The target is a bacterial 8-oxo-dGTP diphosphatase, with the sequence: MDNSIGHAVKALIYRNDGRILLQQRDFTPGIIFQGYWTFFGGQVESGENLKEALTRELQEELGCVPGSIGEELFQWEWKGESPTCNHCLPVFLEVKEDVLVLNEGLAMNWFLLEELHERLPLVPGVVANLNQIKEFLDKAFFIRK

The starting design is a 63-residue minibinder, with the sequence: MKTKEERIEEFYEKWEKLIKGLKRYWERHGKLPEYVRKALSANIPASKKYEVIKEFLKDEGLD

Folding the sequences together gives this model.
């Protein structure tokens, strides 16, 4: 991992019906894209690999320890004042909806990809990667047909 | 007839106005009312979300 820039992990949390879980960013002063919908995740801390960081972030943000985290699907760079490489990893999560506890953000919900466009204000990291998300989900559910 | 780009731009402009009002309310009160929070997270048409939030902001003088 390149230590000259920041690193963040993001979870493509998905379930059997093809829906993905997103959170709406809150109004904490200083954050960008307040009120926009994004992936769960956060910064990679010193000494963590990507899966360790994502496990910690999901426990903090959702109160949930995922049973498995897949290999990185894609990444994108944020080139603002604090340059950051964002790493997106798939997380299969099939739980009852009342088990998840939102500990950060304004709201969360499960969406089909076709429901996202023109329904929600989405952060650029979600918008830019919709095709790659669709490709992953199509592949993940191919065997189940 | 509007282009897809123009529709997307108008969509985000509408949401930016709502987000500004919600942010001002949050700054004053430290939270949003539960019915507003539920409208934000509900899987309902954006026009319905817009109506609920717009009325709330109007009632609060934040529109």
């Amino acid at each position: 991992m390149d230590n000259s820039i920041g690193h963040a992990v993001k979870a493509l949390i998905y379930r059997n019906d093809g829906r993905i879980l997103l959170q709406q960013r809150d109004f904490t002063p200083g954050i960008i894209f307040q009120g926009y919908w994004t992936f769960f995740g956060g910064q990679v801390e010193s000494g963590e690999n990507l899966k360790e960081a994502l496990t910690r972030e999901l426990q903090e943000e959702l109160g949930c320890v995922p049973g498995s985290i897949g290999e990185e699907l894609f990444q994108w760079e944020w080139k603002g004042e604090s340059p950051t490489c964002n790493h997106c990893l798939p997380v299969f999560l099939e739980v009852k909806e009342d088990v998840l506890v939102l500990n950060e953000g304004l709201a969360m919900n499960w969406f089909l990809l076709e429901e996202l466009h023109e329904r929600l204000p989405l952060v650029p990291g979600v918008v830019a990667n919709l095709n790659q998300i669709k490709e992953f989900l199509d592949k993940a559910f191919f065997i189940r047909k | 007839m509007k282009t897809k780009e123009e529709r997307i731009e108008e969509f985000y402009e509408k949401w930016e106005k709502l987000i500004k009002g919600l942010k001002r309310y949050w700054e004053r009160h430290g939270k949003l009312p539960e019915y507003v929070r539920k409208a934000l997270s509900a899987n309902i048409p954006a026009s319905k979300k817009y109506e609920v939030i717009k009325e709330f902001l109007k009632d609060e003088g934040l529109d």

All structures and outcomes described here are computed rather than measured, and real binding may differ.

The binder has three helices, and the first supplies most of the starting interface. Near its beginning, binder Arg7 forms a salt bridge with target Glu118, and binder Phe11 lies against target Glu118, Arg119 and Leu120. In the middle, binder Tyr12, Trp15, Glu16 and Ile19 cover a surface built around target Tyr36 and Pro121. At the far end, binder Leu22, Lys23 and Trp26 gather around Phe27, an aromatic residue in a target loop. Helix 2 reaches target Gln24 and Asn109, both in strands, while helix 3 touches target Arg119.

The first design carries Y12Q, and its predicted effect on binding, judged against the starting design, is neutral. Binder Tyr12 rests against target Tyr36 and Pro121 and hydrogen bonds to the backbone of target Leu122. Glutamine can also form hydrogen bonds, but the variant cannot be placed reliably on the target, so whether it takes over that role is unknown. The starting design remains the running best.

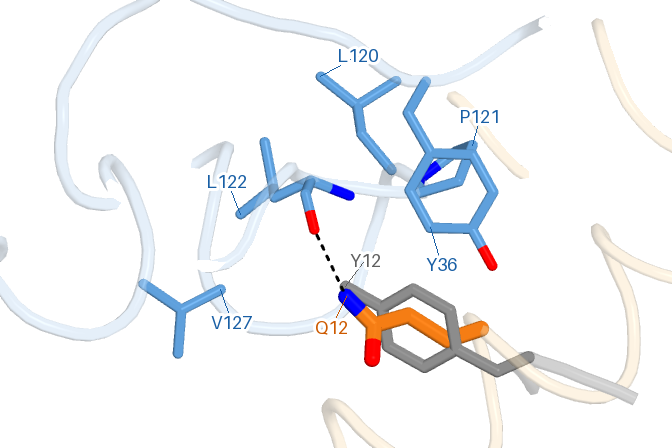
Y12Q is shown near target Tyr36, Pro121 and Leu122, with the old side chain in gray, the new one in orange and target residues in blue. These views use one predicted model apiece and draw its polar contacts as dashes; only those that persist from model to model count as bonds in the text.

The short version for I19H: likely worse binding. Binder Ile19, in helix 1, fits against target Phe27, Gly35 and Tyr36. Histidine is flatter and more polar, and may suit this largely nonpolar surface less well, although its own position is uncertain. Isoleucine stays.

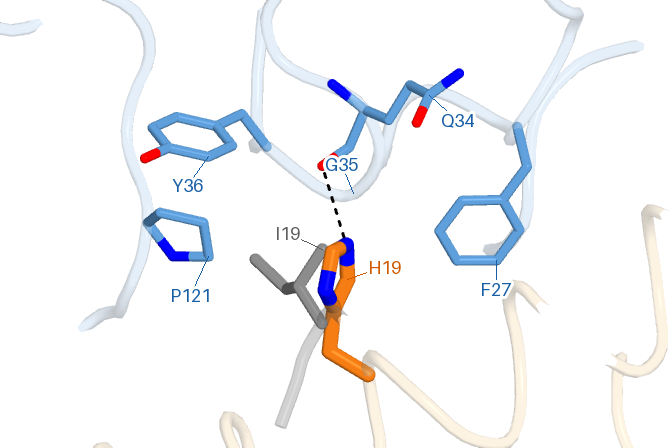
I19H is shown with target Phe27, Gly35 and Tyr36.

The K4I variant is expected to bind the target less tightly than the running best. Binder Lys4 sits near the start of helix 1 and has no stable contact with the target in this design. The variant gives no dependable binding geometry, so the contacts do not explain the loss, and the mutation is dropped.

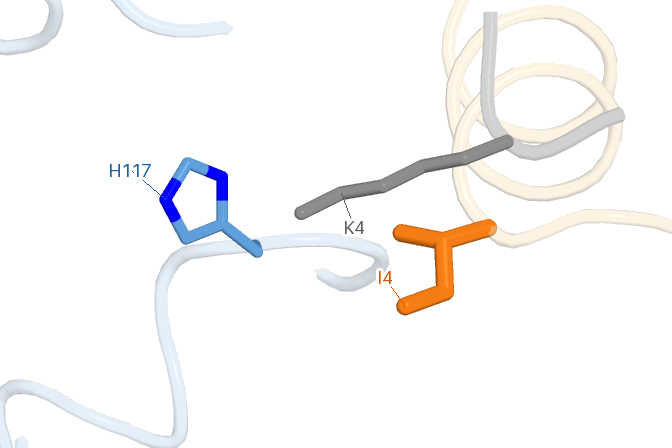
K4I is shown with target His117.

The predicted effect of K4Y+L22W on binding, judged against the running best, is a reduction. Of the two binder residues replaced, only Leu22 steadily touches the target, at Phe27. A much larger tryptophan could crowd that ring, but the new arrangement is uncertain and the two mutations cannot be separated. Neither is kept.

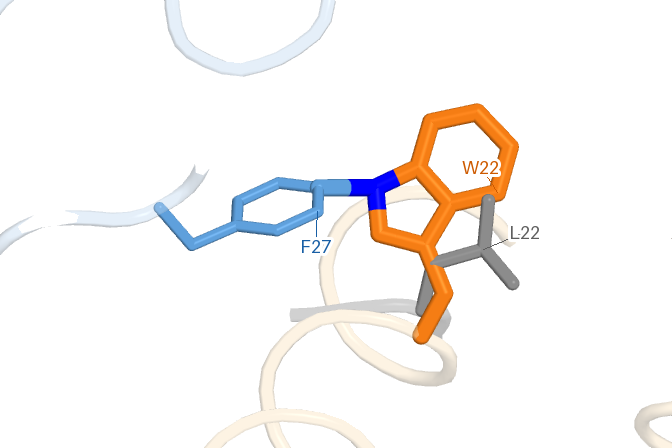
L22W is shown beside target Phe27.

The short version for Y12P+K23F: binding is predicted to be worse. Besides removing the Tyr12 ring, this design replaces binder Lys23, which lies against target Phe27 and Gln34 and hydrogen bonds to the latter. A phenylalanine side chain cannot make that bond, and proline tends to disrupt a helix because it lacks a backbone amide hydrogen. Either could contribute, and there is no reliable complex to decide between them. The starting design stands.

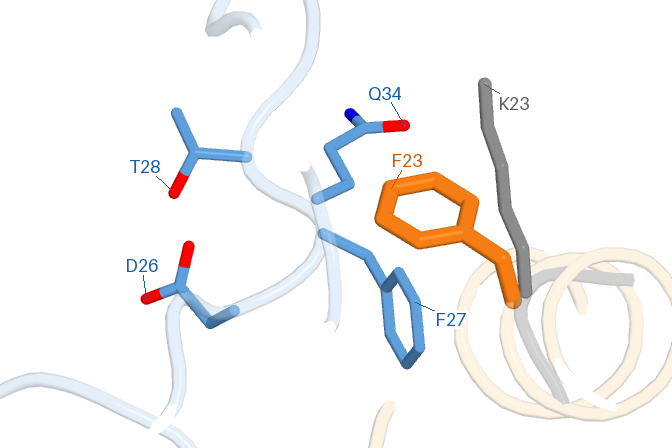
K23F is shown near target Phe27 and Gln34, with the variant superimposed on the earlier design's pose.

The R7K+K49L variant is predicted to bind the target more tightly than the running best. In helix 3, binder Lys49 only grazes target Leu120, whereas leucine settles against target Trp37 and Phe111, an aromatic surface suited to a nonpolar side chain. Contacts also appear along a target strand: binder Leu40 meets target Ala107, binder Ser41 hydrogen bonds to the backbone of target Met108, and the backbone of binder Asn43 bonds to target Asn109.

In exchange, binder Lys7 does not maintain the salt bridge to target Glu118, and binder Tyr12 loses its bond to target Leu122. The new leucine packing is a plausible source of the gain, but neither mutation is tested alone. Both are carried forward in the new running best.

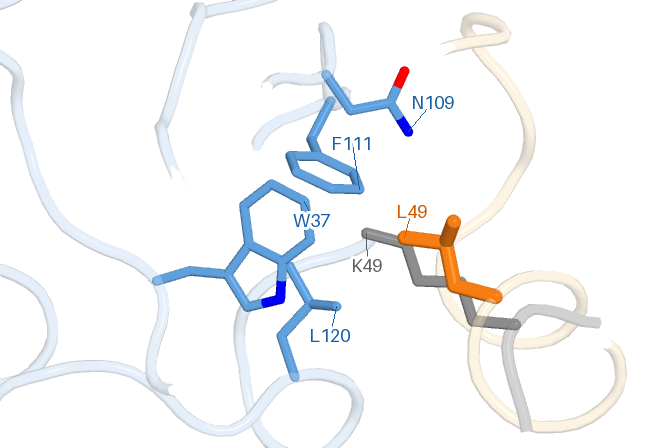
K49L is shown with target Trp37, Phe111 and Leu120, with the old binder superimposed on the new pose.

The computed effect of I44N on binding, judged against the running best, is an improvement. Binder residue 44 lies in the loop between helices 2 and 3, and its backbone hydrogen bonds to target Asn109 both before and after the mutation. The contacts therefore do not account for the gain. Asparagine tolerates backbone angles that are difficult for the branched isoleucine, so it may suit the loop better. I44N joins the running best.

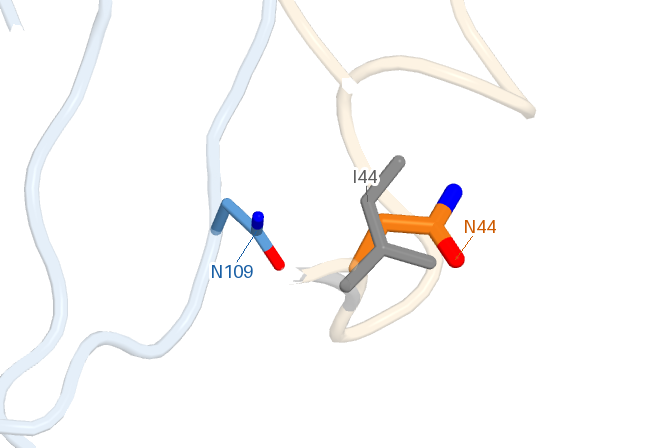
I44N is shown beside target Asn109.

The short version for Y12R: likely much worse binding. In the running best, binder Tyr12 rests on target Pro121, while arginine finds no lasting contact. A hydrogen bond from binder Arg37 to the backbone of target Leu106 also disappears. Aromatic rings stack well on proline, and a long, charged side chain is probably a poor substitute. Since uncharged glutamine makes little difference in the starting design, loss of the ring may not be the whole reason. Tyrosine stays.

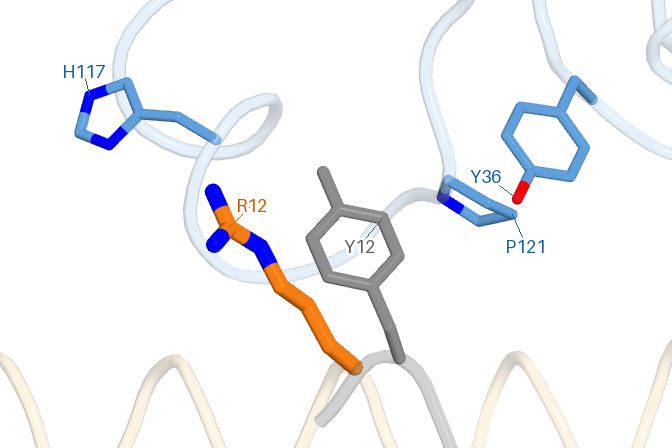
Y12R is shown with target Tyr36, His117 and Pro121.

The Y12D+S41M+A46R variant is expected to bind the target far less tightly than the running best. Each helix has a contact residue replaced. Binder Tyr12 covers target Pro121, binder Ser41 bonds to the backbone of target Met108, and binder Ala46 sits against target Arg119 and Leu120 while its backbone bonds to target Glu115. Aspartate brings charge to a nonpolar contact, methionine lacks the serine hydroxyl, and arginine needs much more room than alanine. Any of these could matter, as the variant has no well-defined placement. All are discarded.

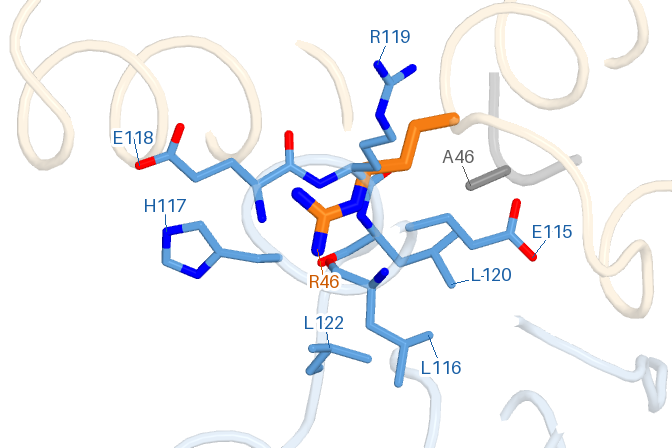
A46R is shown near target Glu115, Arg119 and Leu120, with the variant superimposed on the earlier design's pose.

The predicted effect of W26L on binding, judged against the running best, is a large reduction. Binder Trp26 lies against target Phe27, and leucine still reaches that ring, but the bond from binder Arg37 to the backbone of target Leu106 is lost. The broad indole of tryptophan may cover Phe27 and steady the binder in a way that a smaller side chain cannot. Tryptophan is retained.

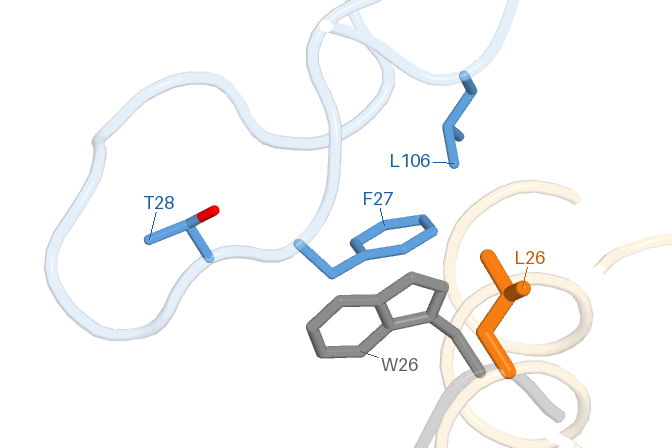
W26L is shown with target Phe27, Thr28 and Leu106.

The short version for F11L+V52I+I53V: likely much better binding. Binder Leu11 keeps the contacts that phenylalanine makes with target Glu118 and Arg119 but gives up target Leu120. The beginning of helix 1 now engages the target, with binder Lys4 lying against target Glu118 in a salt bridge and binder Ile8 meeting target His117. Farther along, binder Ile19 loses a contact with target Pro121.

Binder positions 52 and 53, in helix 3, make no steady contact with the target before or after. The smaller residue at 11 may let helix 1 settle closer, or the other two mutations may adjust how the binder's helices fit together. The credit belongs to the set, and all three enter the running best.

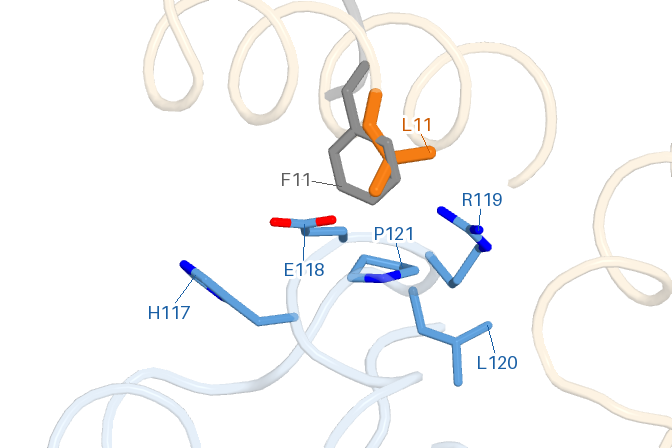
F11L is shown with target His117, Glu118, Arg119 and Leu120.

The L11E+K23Q variant is predicted to bind the target far less tightly than the running best. Binder Glu11 touches target Arg119 but, unlike leucine, not target Glu118, whose negative charge could repel it. Binder Gln23 stays against target Phe27 without the hydrogen bond that lysine makes to target Gln34. The backbone of binder Leu40 also loses its bond to target Asn109. Either mutation could be responsible, and neither is adopted.

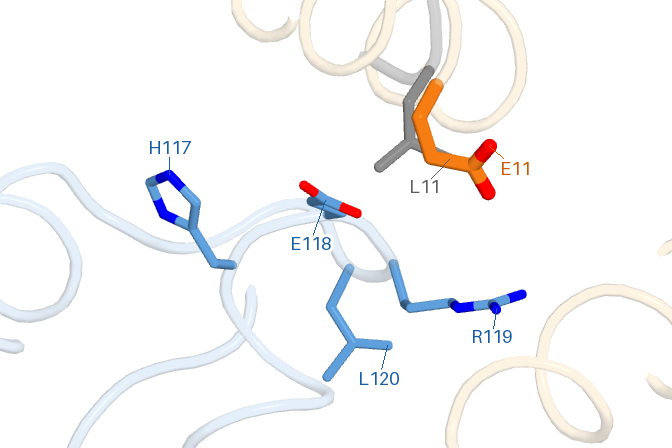
L11E is shown with target Glu118 and Arg119.

The computed effect of A46K on binding, judged against the running best, is a large reduction. Binder Ala46 now nestles among target Phe111, Glu115, Arg119 and Leu120, with a backbone hydrogen bond to Glu115. Lysine retains only the packing against Glu115. Nearby, binder Leu49 loses target Leu120, and a backbone bond to target Asn109 shifts from binder Asn44 to Ala42. Although lysine might seem a good partner for glutamate, this single mutation suggests that the space is too tight for a long side chain. Alanine stays.

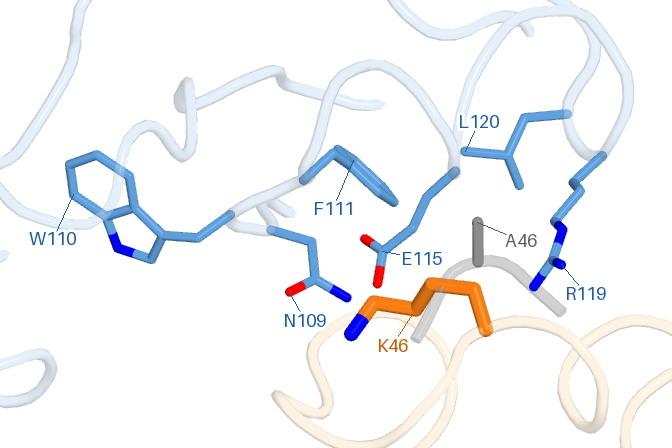
A46K is shown among target Phe111, Glu115, Arg119 and Leu120.

The short version for W26T: likely worse binding. Threonine, like tryptophan, touches target Phe27, but binder Leu32 parts from target Leu106, and binder Lys4 no longer packs against target Glu118. As with leucine at this position, a smaller residue keeps the local contact while others are lost, which supports the idea that the large ring helps to seat the binder. The running best is unchanged.

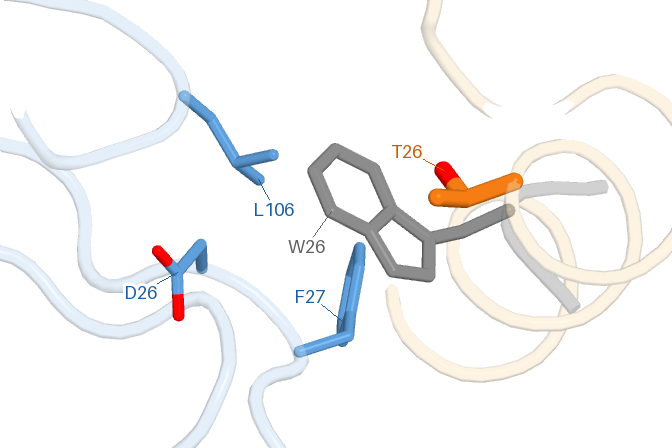
W26T is shown with target Asp26, Phe27 and Leu106.

The L11E+R37K variant is expected to bind the target less tightly than the running best. This time binder Glu11 keeps target Glu118 and loses target Arg119, so simple repulsion is an incomplete account of glutamate here. In helix 2, binder Arg37 hydrogen bonds to the backbone of target Leu102, whereas the shorter lysine only brushes target Leu106.

Binder Tyr12 gains a hydrogen bond to target His117 and binder Asn43 meets target Trp110, but binder Leu40 loses its backbone bond to target Asn109 and binder Leu49 loses target Leu120. In both designs containing it, Glu11 covers less of the target than leucine, though its own cost is never isolated. The pair is set aside.

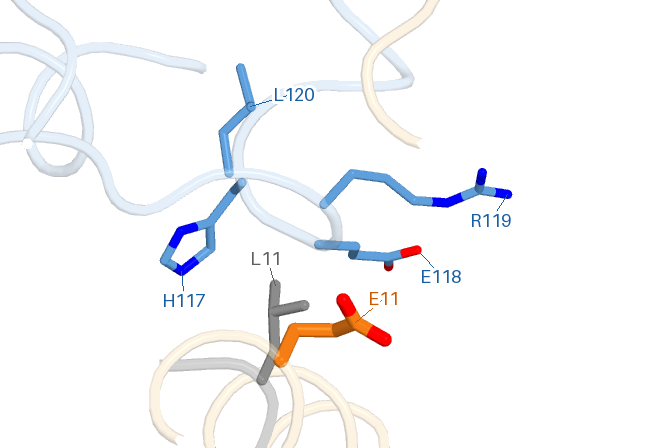
L11E is shown with target His117, Glu118, Arg119 and Leu120.

The predicted effect of Y12I+K23F+W26I on binding, judged against the running best, is a large reduction. Binder Tyr12 here contacts target Tyr36, Leu120 and Pro121 and hydrogen bonds to the backbones of target Leu120 and Leu122. Isoleucine, shorter and without a hydroxyl, reaches only Pro121. Binder Phe23 and Ile26 both touch target Phe27, but the bond to target Gln34 is gone. Binder Lys4 also releases target Glu118, and binder Glu16 stops packing against target Tyr36. With losses all along helix 1, no single mutation can be blamed, and none is kept.

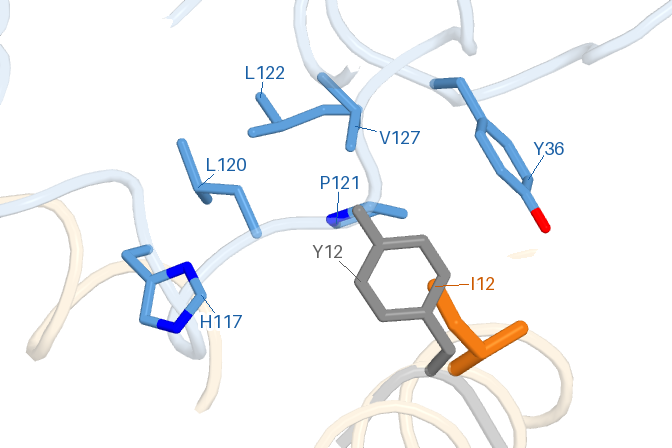
Y12I is shown with target Tyr36, Leu120, Pro121 and Leu122.

The short version for I8N+L22P+A46N: likely much worse binding. Binder Ile8 lies against target His117 and Glu118, binder Leu22 against target Phe27, and binder Ala46 in the space beside target Phe111. Asparagine adds polarity at 8 and bulk at 46, while proline may distort helix 1. These remain inferences, because the modelled complex is too uncertain to show new contacts. The mutations are discarded.

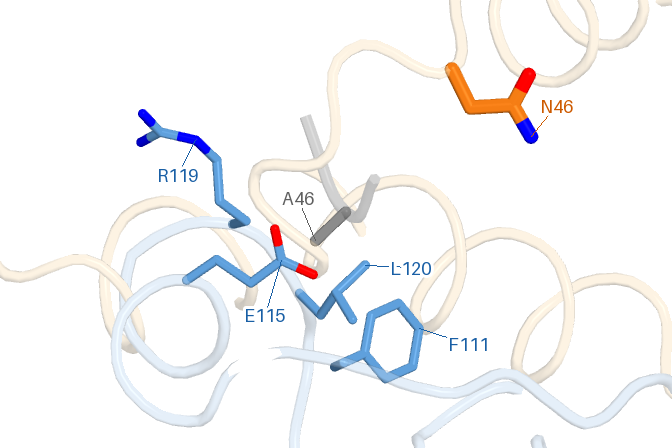
A46N is shown near target Phe111, Glu115, Arg119 and Leu120, with the variant superimposed on the earlier design's pose.

The best design overall carries R7K+F11L+I44N+K49L+V52I+I53V and is predicted to bind far better than the starting design. Its interface is modelled with confidence, and its sequence is: MKTKEEKIEELYEKWEKLIKGLKRYWERHGKLPEYVRKALSANNPASKLYEIVKEFLKDEGLD

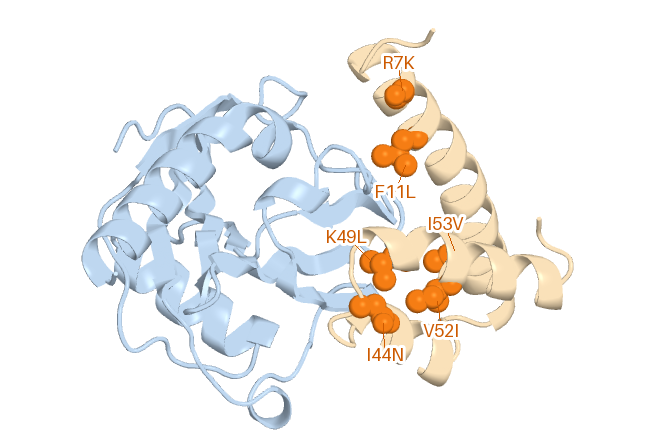
The whole final complex is shown with the target in pale blue, the binder in pale orange and the side chains that differ from the start as orange spheres.

Against this target, the predictions favor a long helix running from target Glu118 to Phe27. At one end, the best design has a positive Lys4 and nonpolar Ile8 and Leu11 facing target His117, Glu118 and Arg119. In the middle, binder Tyr12 and Trp15 combine aromatic packing on target Pro121 with hydrogen bonds to the target backbone, while binder Glu16 and the nonpolar Ile19 meet target Tyr36. Around target Phe27, the preferred binder residues are Leu22, the large aromatic Trp26, and Lys23, which also bonds to target Gln34.

The rest of the favored interface follows the target strand around Asn109, using the hydroxyl of binder Ser41 and the backbone of binder residues 40, 43 and 44, with asparagine preferred to isoleucine at 44. Binder Arg37 adds a bond to a neighboring target loop. Helix 3 does best with a small alanine at 46 and a nonpolar leucine at 49, facing target Trp37, Phe111 and Leu120. The predictions argue most directly against a long side chain at binder position 46, smaller residues at 26, arginine at 12, histidine at 19 and isoleucine at 4. Glutamate at 11 and proline within helix 1 also look unfavorable, although that evidence comes only from combined mutations.